# Fitting a minibinder to a BLUF domain

A binder at this site has a mixed surface to match. Aromatic rings lie along a target helix among acidic and basic side chains, so covering the rings also means accommodating charges that are costly to bury without a partner. The target is a BLUF domain-containing protein from Erythrobacter sp., and the binder is a 67-residue helical minibinder.

Target sequence: MREIIYQSVASEALGPDDVFRIVYCAKRSNETVGLSGFLIYSSGCFLQLLEGPHLELRRTFGAICRDRRHRDVRVLSDRPIVTRLFPDWHMRRIEQWDETRARRFLAEKLGERMPISIERALREFYGSLDRSVKELAALDETAVRSG

Starting design: NREFDWRAIMTNPDELREVARFMLEDMSPEEAVSFFRSLLRSSGEVTEEDEEEVVRRLRAILEEILQ

Folding the sequences together gives this model.
Amino acid sequence: MREIIYQSVASEALGPDDVFRIVYCAKRSNETVGLSGFLIYSSGCFLQLLEGPHLELRRTFGAICRDRRHRDVRVLSDRPIVTRLFPDWHMRRIEQWDETRARRFLAEKLGERMPISIERALREFYGSLDRSVKELAALDETAVRSG
Amino acid sequence: NREFDWRAIMTNPDELREVARFMLEDMSPEEAVSFFRSLLRSSGEVTEEDEEEVVRRLRAILEEILQ
Repeated sequence: MREIIYQSVASEALGPDDVFRIVYCAKRSNETVGLSGFLIYSSGCFLQLLEGPHLELRRTFGAICRDRRHRDVRVLSDRPIVTRLFPDWHMRRIEQWDETRARRFLAEKLGERMPISIERALREFYGSLDRSVKELAALDETAVRSG
Repeated sequence: NREFDWRAIMTNPDELREVARFMLEDMSPEEAVSFFRSLLRSSGEVTEEDEEEVVRRLRAILEEILQ
């Protein structure tokens, strides 16, 4: 059993319909190959955890890295595990707008089984969103002034 | 990789049931029907007549799951 957590940047802005289709297809695919996990889409970026058998996880992650719907895939965790954290979640979308709410949602599911890998990944993901939002706002102001 | 398959959803009750279960993870039944209508209309793949038929089937499935 392995766990991979990664973040990435969507290639284009996604609406609720797009995210629904992505998560549903991931759920159906993961059910077939014996993977589980969750996905967060916020501010144009993805955070995803995948867990399951080593071979299927590597094959699926390889396909994820080649997917043109996102770019800049960054691995936040890649480690062996003994037991799945989310056996009932072939893929669950988590719709929480900040780290505190996302951590609380996962802690209610996991309790004391909440691993440091997830806590660190949430902090890195939501922290990077704040920096990206500020950088985009600064660039927009510059473009408007120069236009 | 499994693509989102409108034909399967339109013709296969088991696939529509899986979509219904998925929506109920995060939505009330009323929200699920409203969202599903929006999803069908945005697809451009469903006629007005087919939309009402599929929505009617979705409502029936939601009632079955929630019993």

Every structure here is computed, and the effect of each swap is inferred from predictions rather than measured. Each step modifies the current lead, the best design so far, which is replaced only when a variant improves on it.

## The aromatic patch and its borders

Should the binder carry L39V, its predicted affinity falls sharply. Leu39, on binder helix 3, rests against target Asp17 and Phe20. Valine is shorter and branches closer to the backbone, which may spoil that fit in the starting design, but the variant has no reliable modelled placement to inspect.

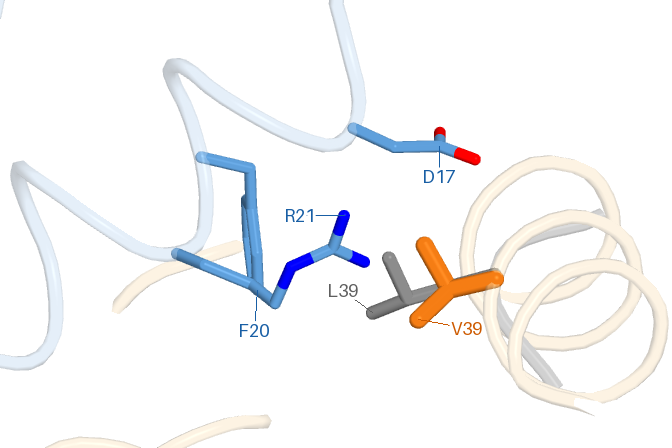
L39V overlaid on the earlier pose near target Asp17, Phe20 and Arg21, with the old side chain gray, the new one orange and target residues blue. Here and below, any dashes link polar atoms that lie close in one sampled model; the discussion ignores those that don't recur across predictions.

With F4V and S38Q, the binder is predicted to underperform the current lead. Its loop residue Phe4 lies across target Phe20, Arg21, Tyr24 and Cys25, while Ser38 on helix 3 only grazes target Asp17. Losing the broad ring is a plausible cause, although the swaps come together and the new arrangement is uncertain.

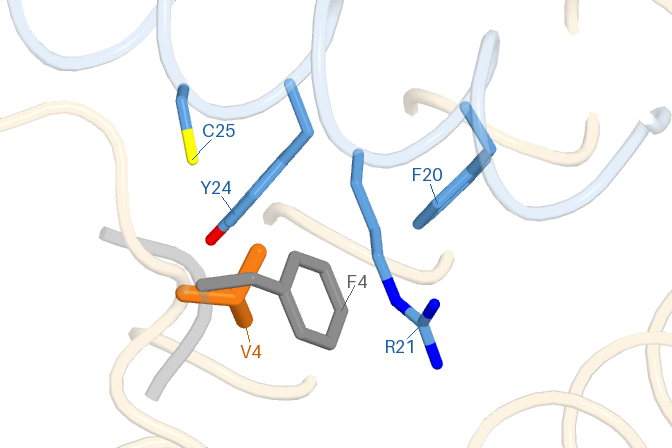
F4V beside target Phe20, Arg21, Tyr24 and Cys25.

R2L with M23A probably makes a weaker binder, according to the prediction. Binder Arg2 merely brushes target Cys25, whereas Met23 on helix 2 presses against target Phe20. Alanine would cover less of that ring, but the model cannot settle the complex and neither swap can be singled out.

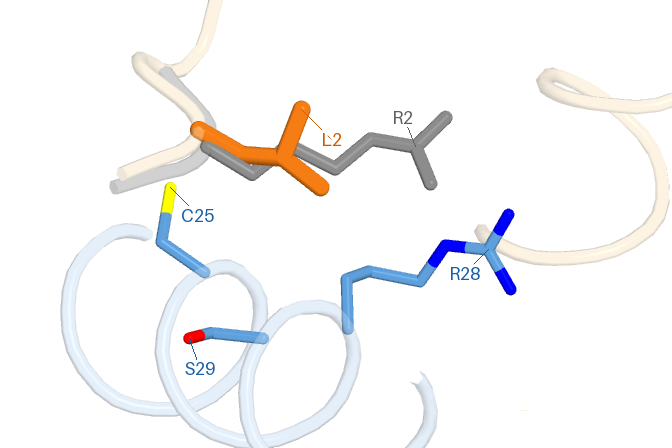
R2L near target Cys25, Arg28 and Ser29.

L39F is expected to be detrimental to binding. The binder's new ring keeps leucine's contacts with target Asp17 and Phe20 and adds target Arg21. Elsewhere, however, binder Asp26 comes close to target Glu95. Repulsion between these acids, or crowding by the ring, may outweigh the added contact.

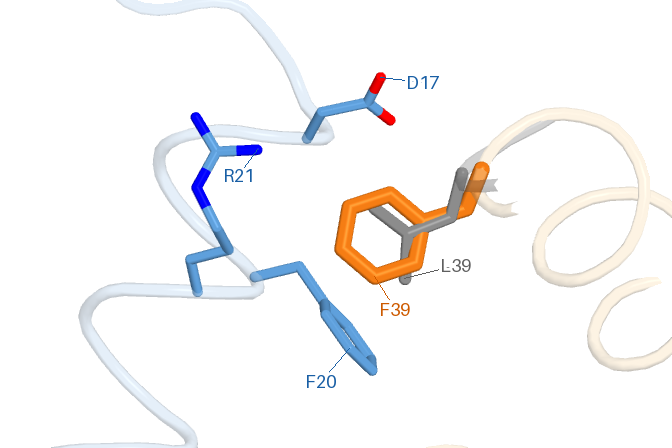
L39F against target Asp17, Phe20 and Arg21.

Under M23Q and D26G, modelled binding goes down steeply, and no dependable pose emerges. The pair puts a polar amide where binder Met23 meets target Phe20 and removes binder Asp26's salt bridge to target Arg92. Glycine may also loosen helix 2. Any of these could contribute.

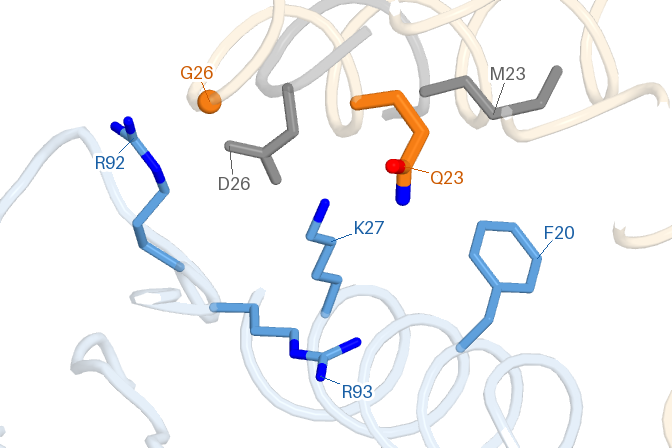
M23Q and D26G near target Phe20, Lys27, Arg92 and Arg93.

Should the binder take both R2G and L39V, its computed affinity drops far below the current lead's, with no clear docking arrangement. Shortening binder Leu39 beside target Asp17 and Phe20 has a similar effect alone, so this step says little about Arg2's faint contact with target Cys25.

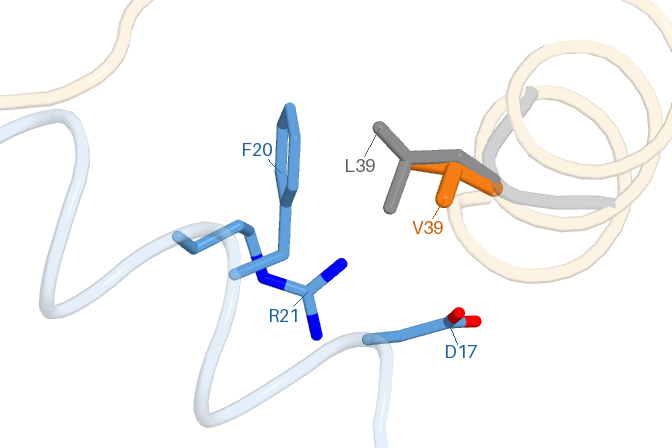
L39V superimposed on the earlier pose by target Asp17, Phe20 and Arg21.

## Helices 2 and 3 along the target helix

Assessed with E15Y, the binder falls well short of the current lead in predicted binding. Glu15, on its second helix, hydrogen-bonds to target Tyr24 and forms a salt bridge with target Arg28. Tyrosine cannot supply that negative charge, a possible reason why the model finds no convincing placement.

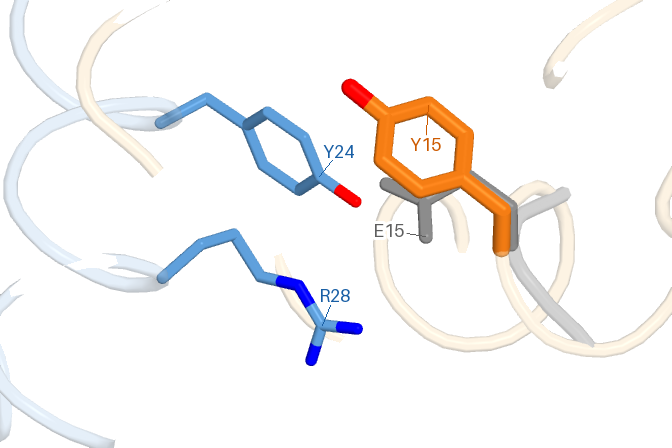
E15Y laid onto the earlier pose beside target Tyr24 and Arg28.

F35W yields what is predicted to be a much poorer binder. Phe35 on binder helix 3 sits against target Pro16 and Phe20. Tryptophan's fused rings may be too wide for this space, though the modelled complex is too uncertain to show a clash.

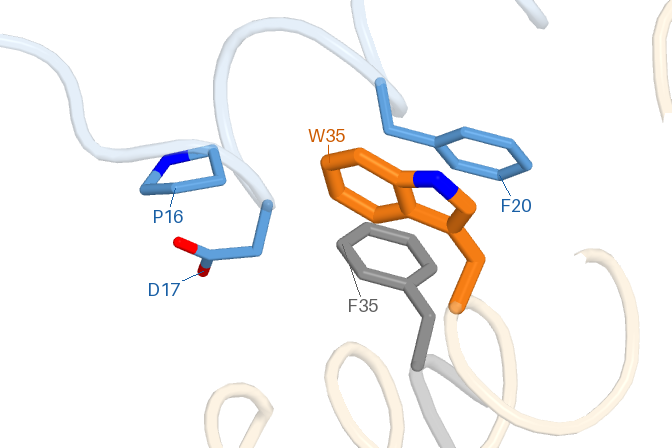
F35W near target Pro16, Asp17 and Phe20.

E18W with V19L is expected to be about neutral for binding. Binder Glu18 gives up salt bridges to target Lys27 and Arg28 but also stops facing the like charge of target Glu31. Tryptophan lies against both basic residues and target Tyr24, while binder Leu19 reaches target Phe20 as well as Tyr24.

Binder Glu25 picks up a salt bridge to target Lys27, while two contacts go: binder Glu15's hydrogen bond to target Tyr24 and binder Phe4's touch on target Cys25. Gains and losses seem to cancel, and the starting design remains the current lead.

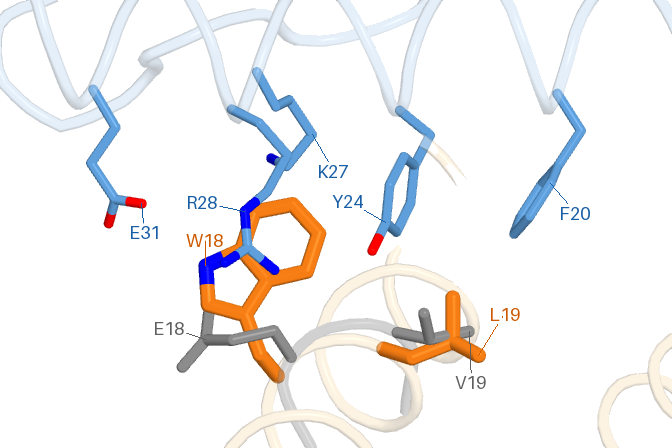
E18W and V19L among target Phe20, Tyr24, Lys27, Arg28 and Glu31.

With M23L and S42A, predicted binding goes down. Leucine keeps binder position 23 hydrophobic but changes the shape offered to target Phe20. On helix 3, alanine lacks the hydroxyl that Ser42 uses to hydrogen-bond to target Asp17. The pose is unresolved, and so is each swap's share.

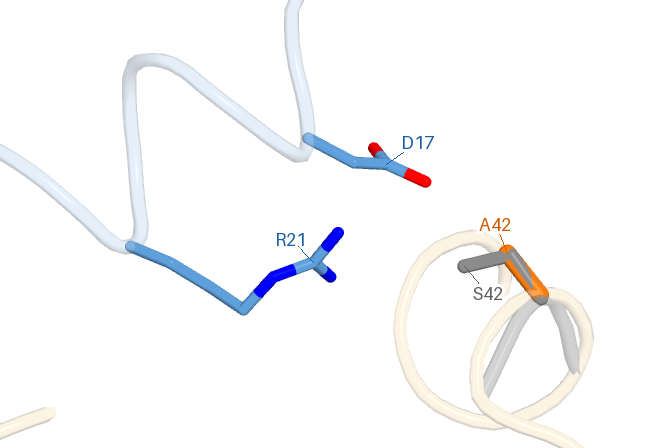
S42A mapped onto the earlier pose near target Asp17 and Arg21.

Should the binder carry E15D, its expected affinity falls. Aspartate retains the charge but is one carbon shorter. It only skims target Tyr24 and no longer pairs with target Arg28. Together with the tyrosine variant, this suggests that the starting pose needs both charge and reach here.

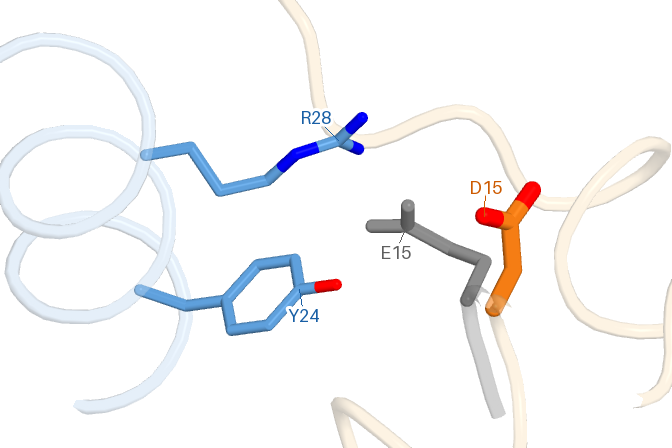
E15D beside target Tyr24 and Arg28.

Given E18Q and F22R, the binder is predicted to trail the current lead by a wide margin, without a trustworthy pose. Glutamine removes the charge that binder Glu18 offers target Lys27 and Arg28. Binder Phe22, which spans target Phe20, Val23, Tyr24 and Lys27, becomes a cation next to that lysine. Lost packing and poorer charge matching are both plausible.

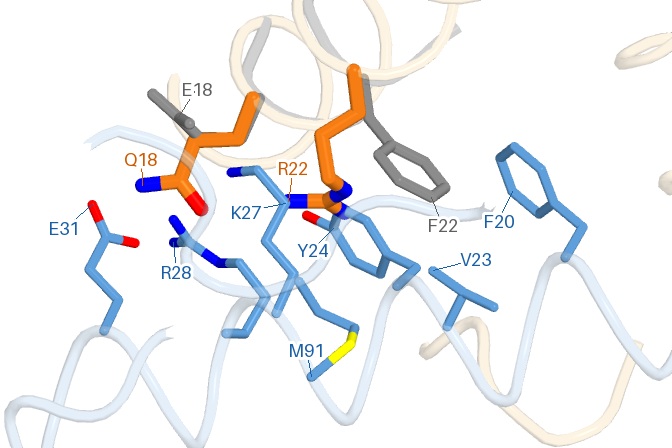
F22R and E18Q overlaid on the earlier pose around target Phe20, Val23, Tyr24, Lys27, Arg28 and Glu31.

## The N-terminal loop

R2W with E3I is, by prediction, probably a weaker binder. Both original loop residues hardly meet target Cys25. Binder Trp2 now lies against target Ile22, Phe46, Asp67, Arg69 and His70, with a backbone hydrogen bond to Arg69, while Ile3 stays marginal. Binder Leu39 also gains a backbone hydrogen bond to target Arg21. These added contacts do not explain the decline.

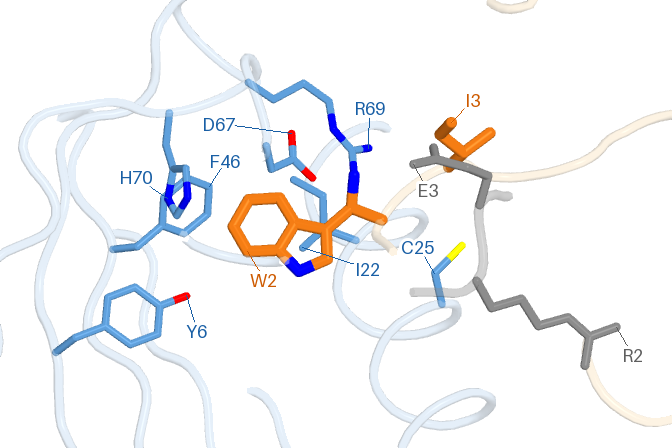
R2W and E3I, with the old binder laid onto the new pose, near target Ile22, Cys25, Phe46, Asp67, Arg69 and His70.

## Helix 3 and its neighbours

F35Y is predicted to be beneficial for binding, and it joins the current lead. The binder's ring stays on target Phe20 and leaves target Pro16, while its new hydroxyl hydrogen-bonds to target Arg93. Unlike tryptophan, tyrosine keeps the original ring's width and adds a polar tip, which may be why it fits.

The whole pose shifts too. Binder Glu18 takes over from Glu15 in hydrogen-bonding to target Tyr24, and binder Arg21 forms a salt bridge with target Glu31. Binder Phe22 leaves target Phe20 and gains a backbone hydrogen bond to target Lys27, while binder Phe4 slips off target Cys25. The benefit may come from this wider rearrangement.

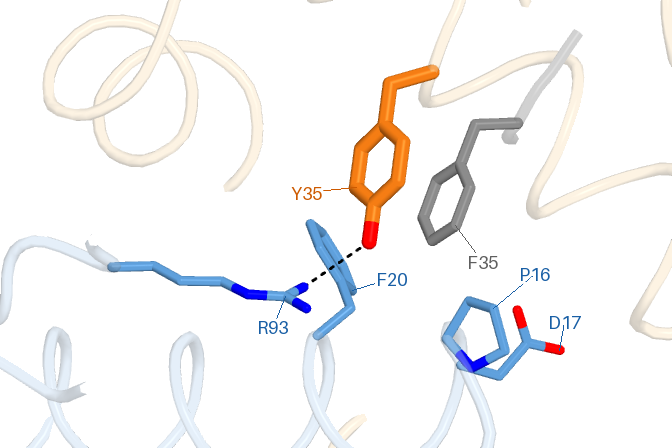
F35Y among target Pro16, Asp17, Phe20 and Arg93.

When E18D and S42A are added, computed binding goes down sharply. The shorter binder Asp18 loses its predecessor's hydrogen bond to target Tyr24 and salt bridge to target Arg28. Binder Ala42 still touches target Asp17 but cannot offer it a hydroxyl. The bridge between binder Arg21 and target Glu31 also disappears, and extra packing around target Phe20 and Val23 apparently fails to compensate.

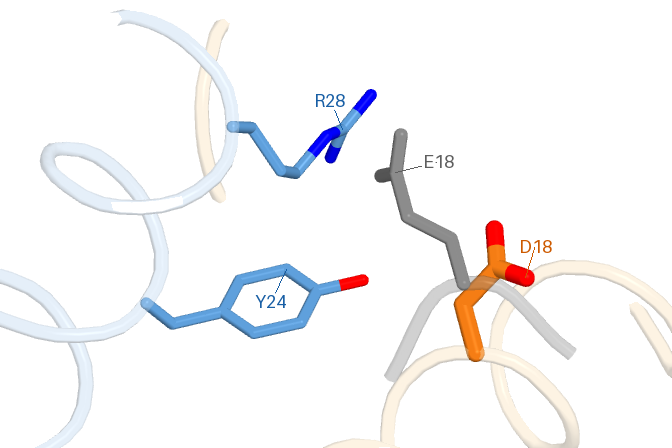
E18D beside target Tyr24 and Arg28.

Should the current lead carry L39V, its predicted affinity rises greatly, and the swap is kept. Valine maintains contact with target Asp17 and Phe20. Binder Trp6 and Val19 now also reach that ring, and binder Phe4 regains target Cys25, although binder Phe22 loses target His90 and its backbone bond to target Lys27.

This same swap is strongly unfavourable in the starting design, which differs only at binder position 35. With Tyr35 in place, a smaller side chain may let the binder close around target Phe20. A rejected swap can deserve another try once the pose changes.

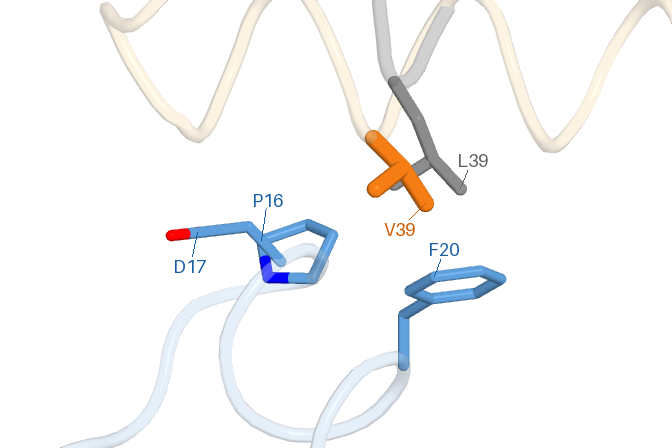
L39V by target Pro16, Asp17 and Phe20.

With S38T and V39A, the binder is predicted to outperform the current lead, and both swaps carry forward. Binder Thr38 packs against target Pro16, where serine had no lasting contact, and Ala39 keeps target Phe20 while releasing Asp17. Shifting bulk between neighbours may seat helix 3 better, though neither swap is tested alone.

Binder Glu25 replaces Glu18 as the acid near target Glu31. Binder Tyr35 also loses its hydrogen bond to target Arg93, so that bond appears dispensable here.

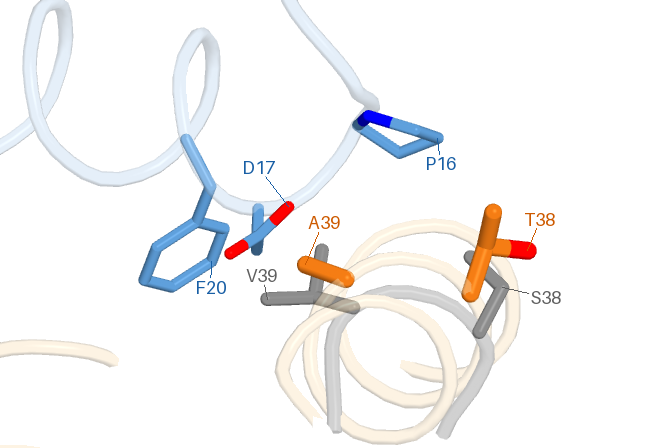
V39A and S38T against target Pro16, Asp17 and Phe20.

## The charged edge of helix 2

R21P gives a binder that is expected to be weaker. Proline removes binder Arg21's salt bridge to target Glu31 and, lacking a backbone NH, may distort helix 2. Consistent with that, binder Glu18 loses its hold on target Tyr24 and Phe4 leaves target Cys25, although binder Trp6 gains target Asp17 and Met23 gains target Phe20.

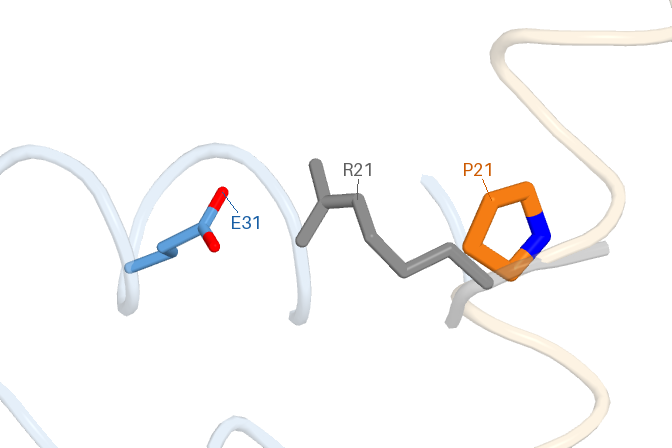
R21P near target Glu31.

## The assembled interface

The best design carries F35Y, S38T and L39A, the last reached through valine. It is predicted to bind far better than the start, with a confidently modelled interface.

Final design: NREFDWRAIMTNPDELREVARFMLEDMSPEEAVSYFRTALRSSGEVTEEDEEEVVRRLRAILEEILQ

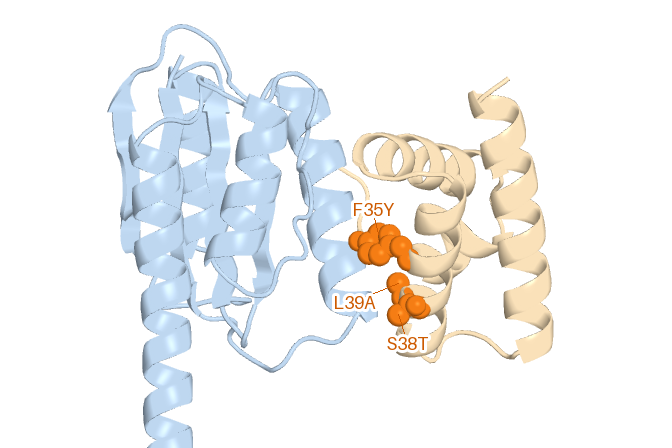
The final complex, with the target pale blue, the binder pale orange and side chains that differ from the start shown as orange spheres.

The predictions favor a hydrophobic enclosure for target Phe20, built from binder Phe4, Trp6, Val19, Tyr35, Phe36 and Ala39. Binder Phe4, Val19 and Phe22 cover target Tyr24. On helix 3, they favor tyrosine at 35 and, once it is present, a small residue at 39, with Thr38 meeting target Pro16.

Around this core, the favored design has polar partners with enough reach: binder Glu18 for target Tyr24 and Arg28, binder Arg21 for target Glu31, binder Glu25 and Asp26 for target Lys27, and binder Ser42 for target Asp17. Several of these are tested only in pairs or not at all, so their individual worth is uncertain.

The predictions argue against proline at binder position 21 and, in the starting pose, against tryptophan at 35, phenylalanine or valine at 39, and aspartate or tyrosine at 15. They favor side chains that suit the pose the binder actually adopts, and added contacts alone are no guarantee of better predicted binding.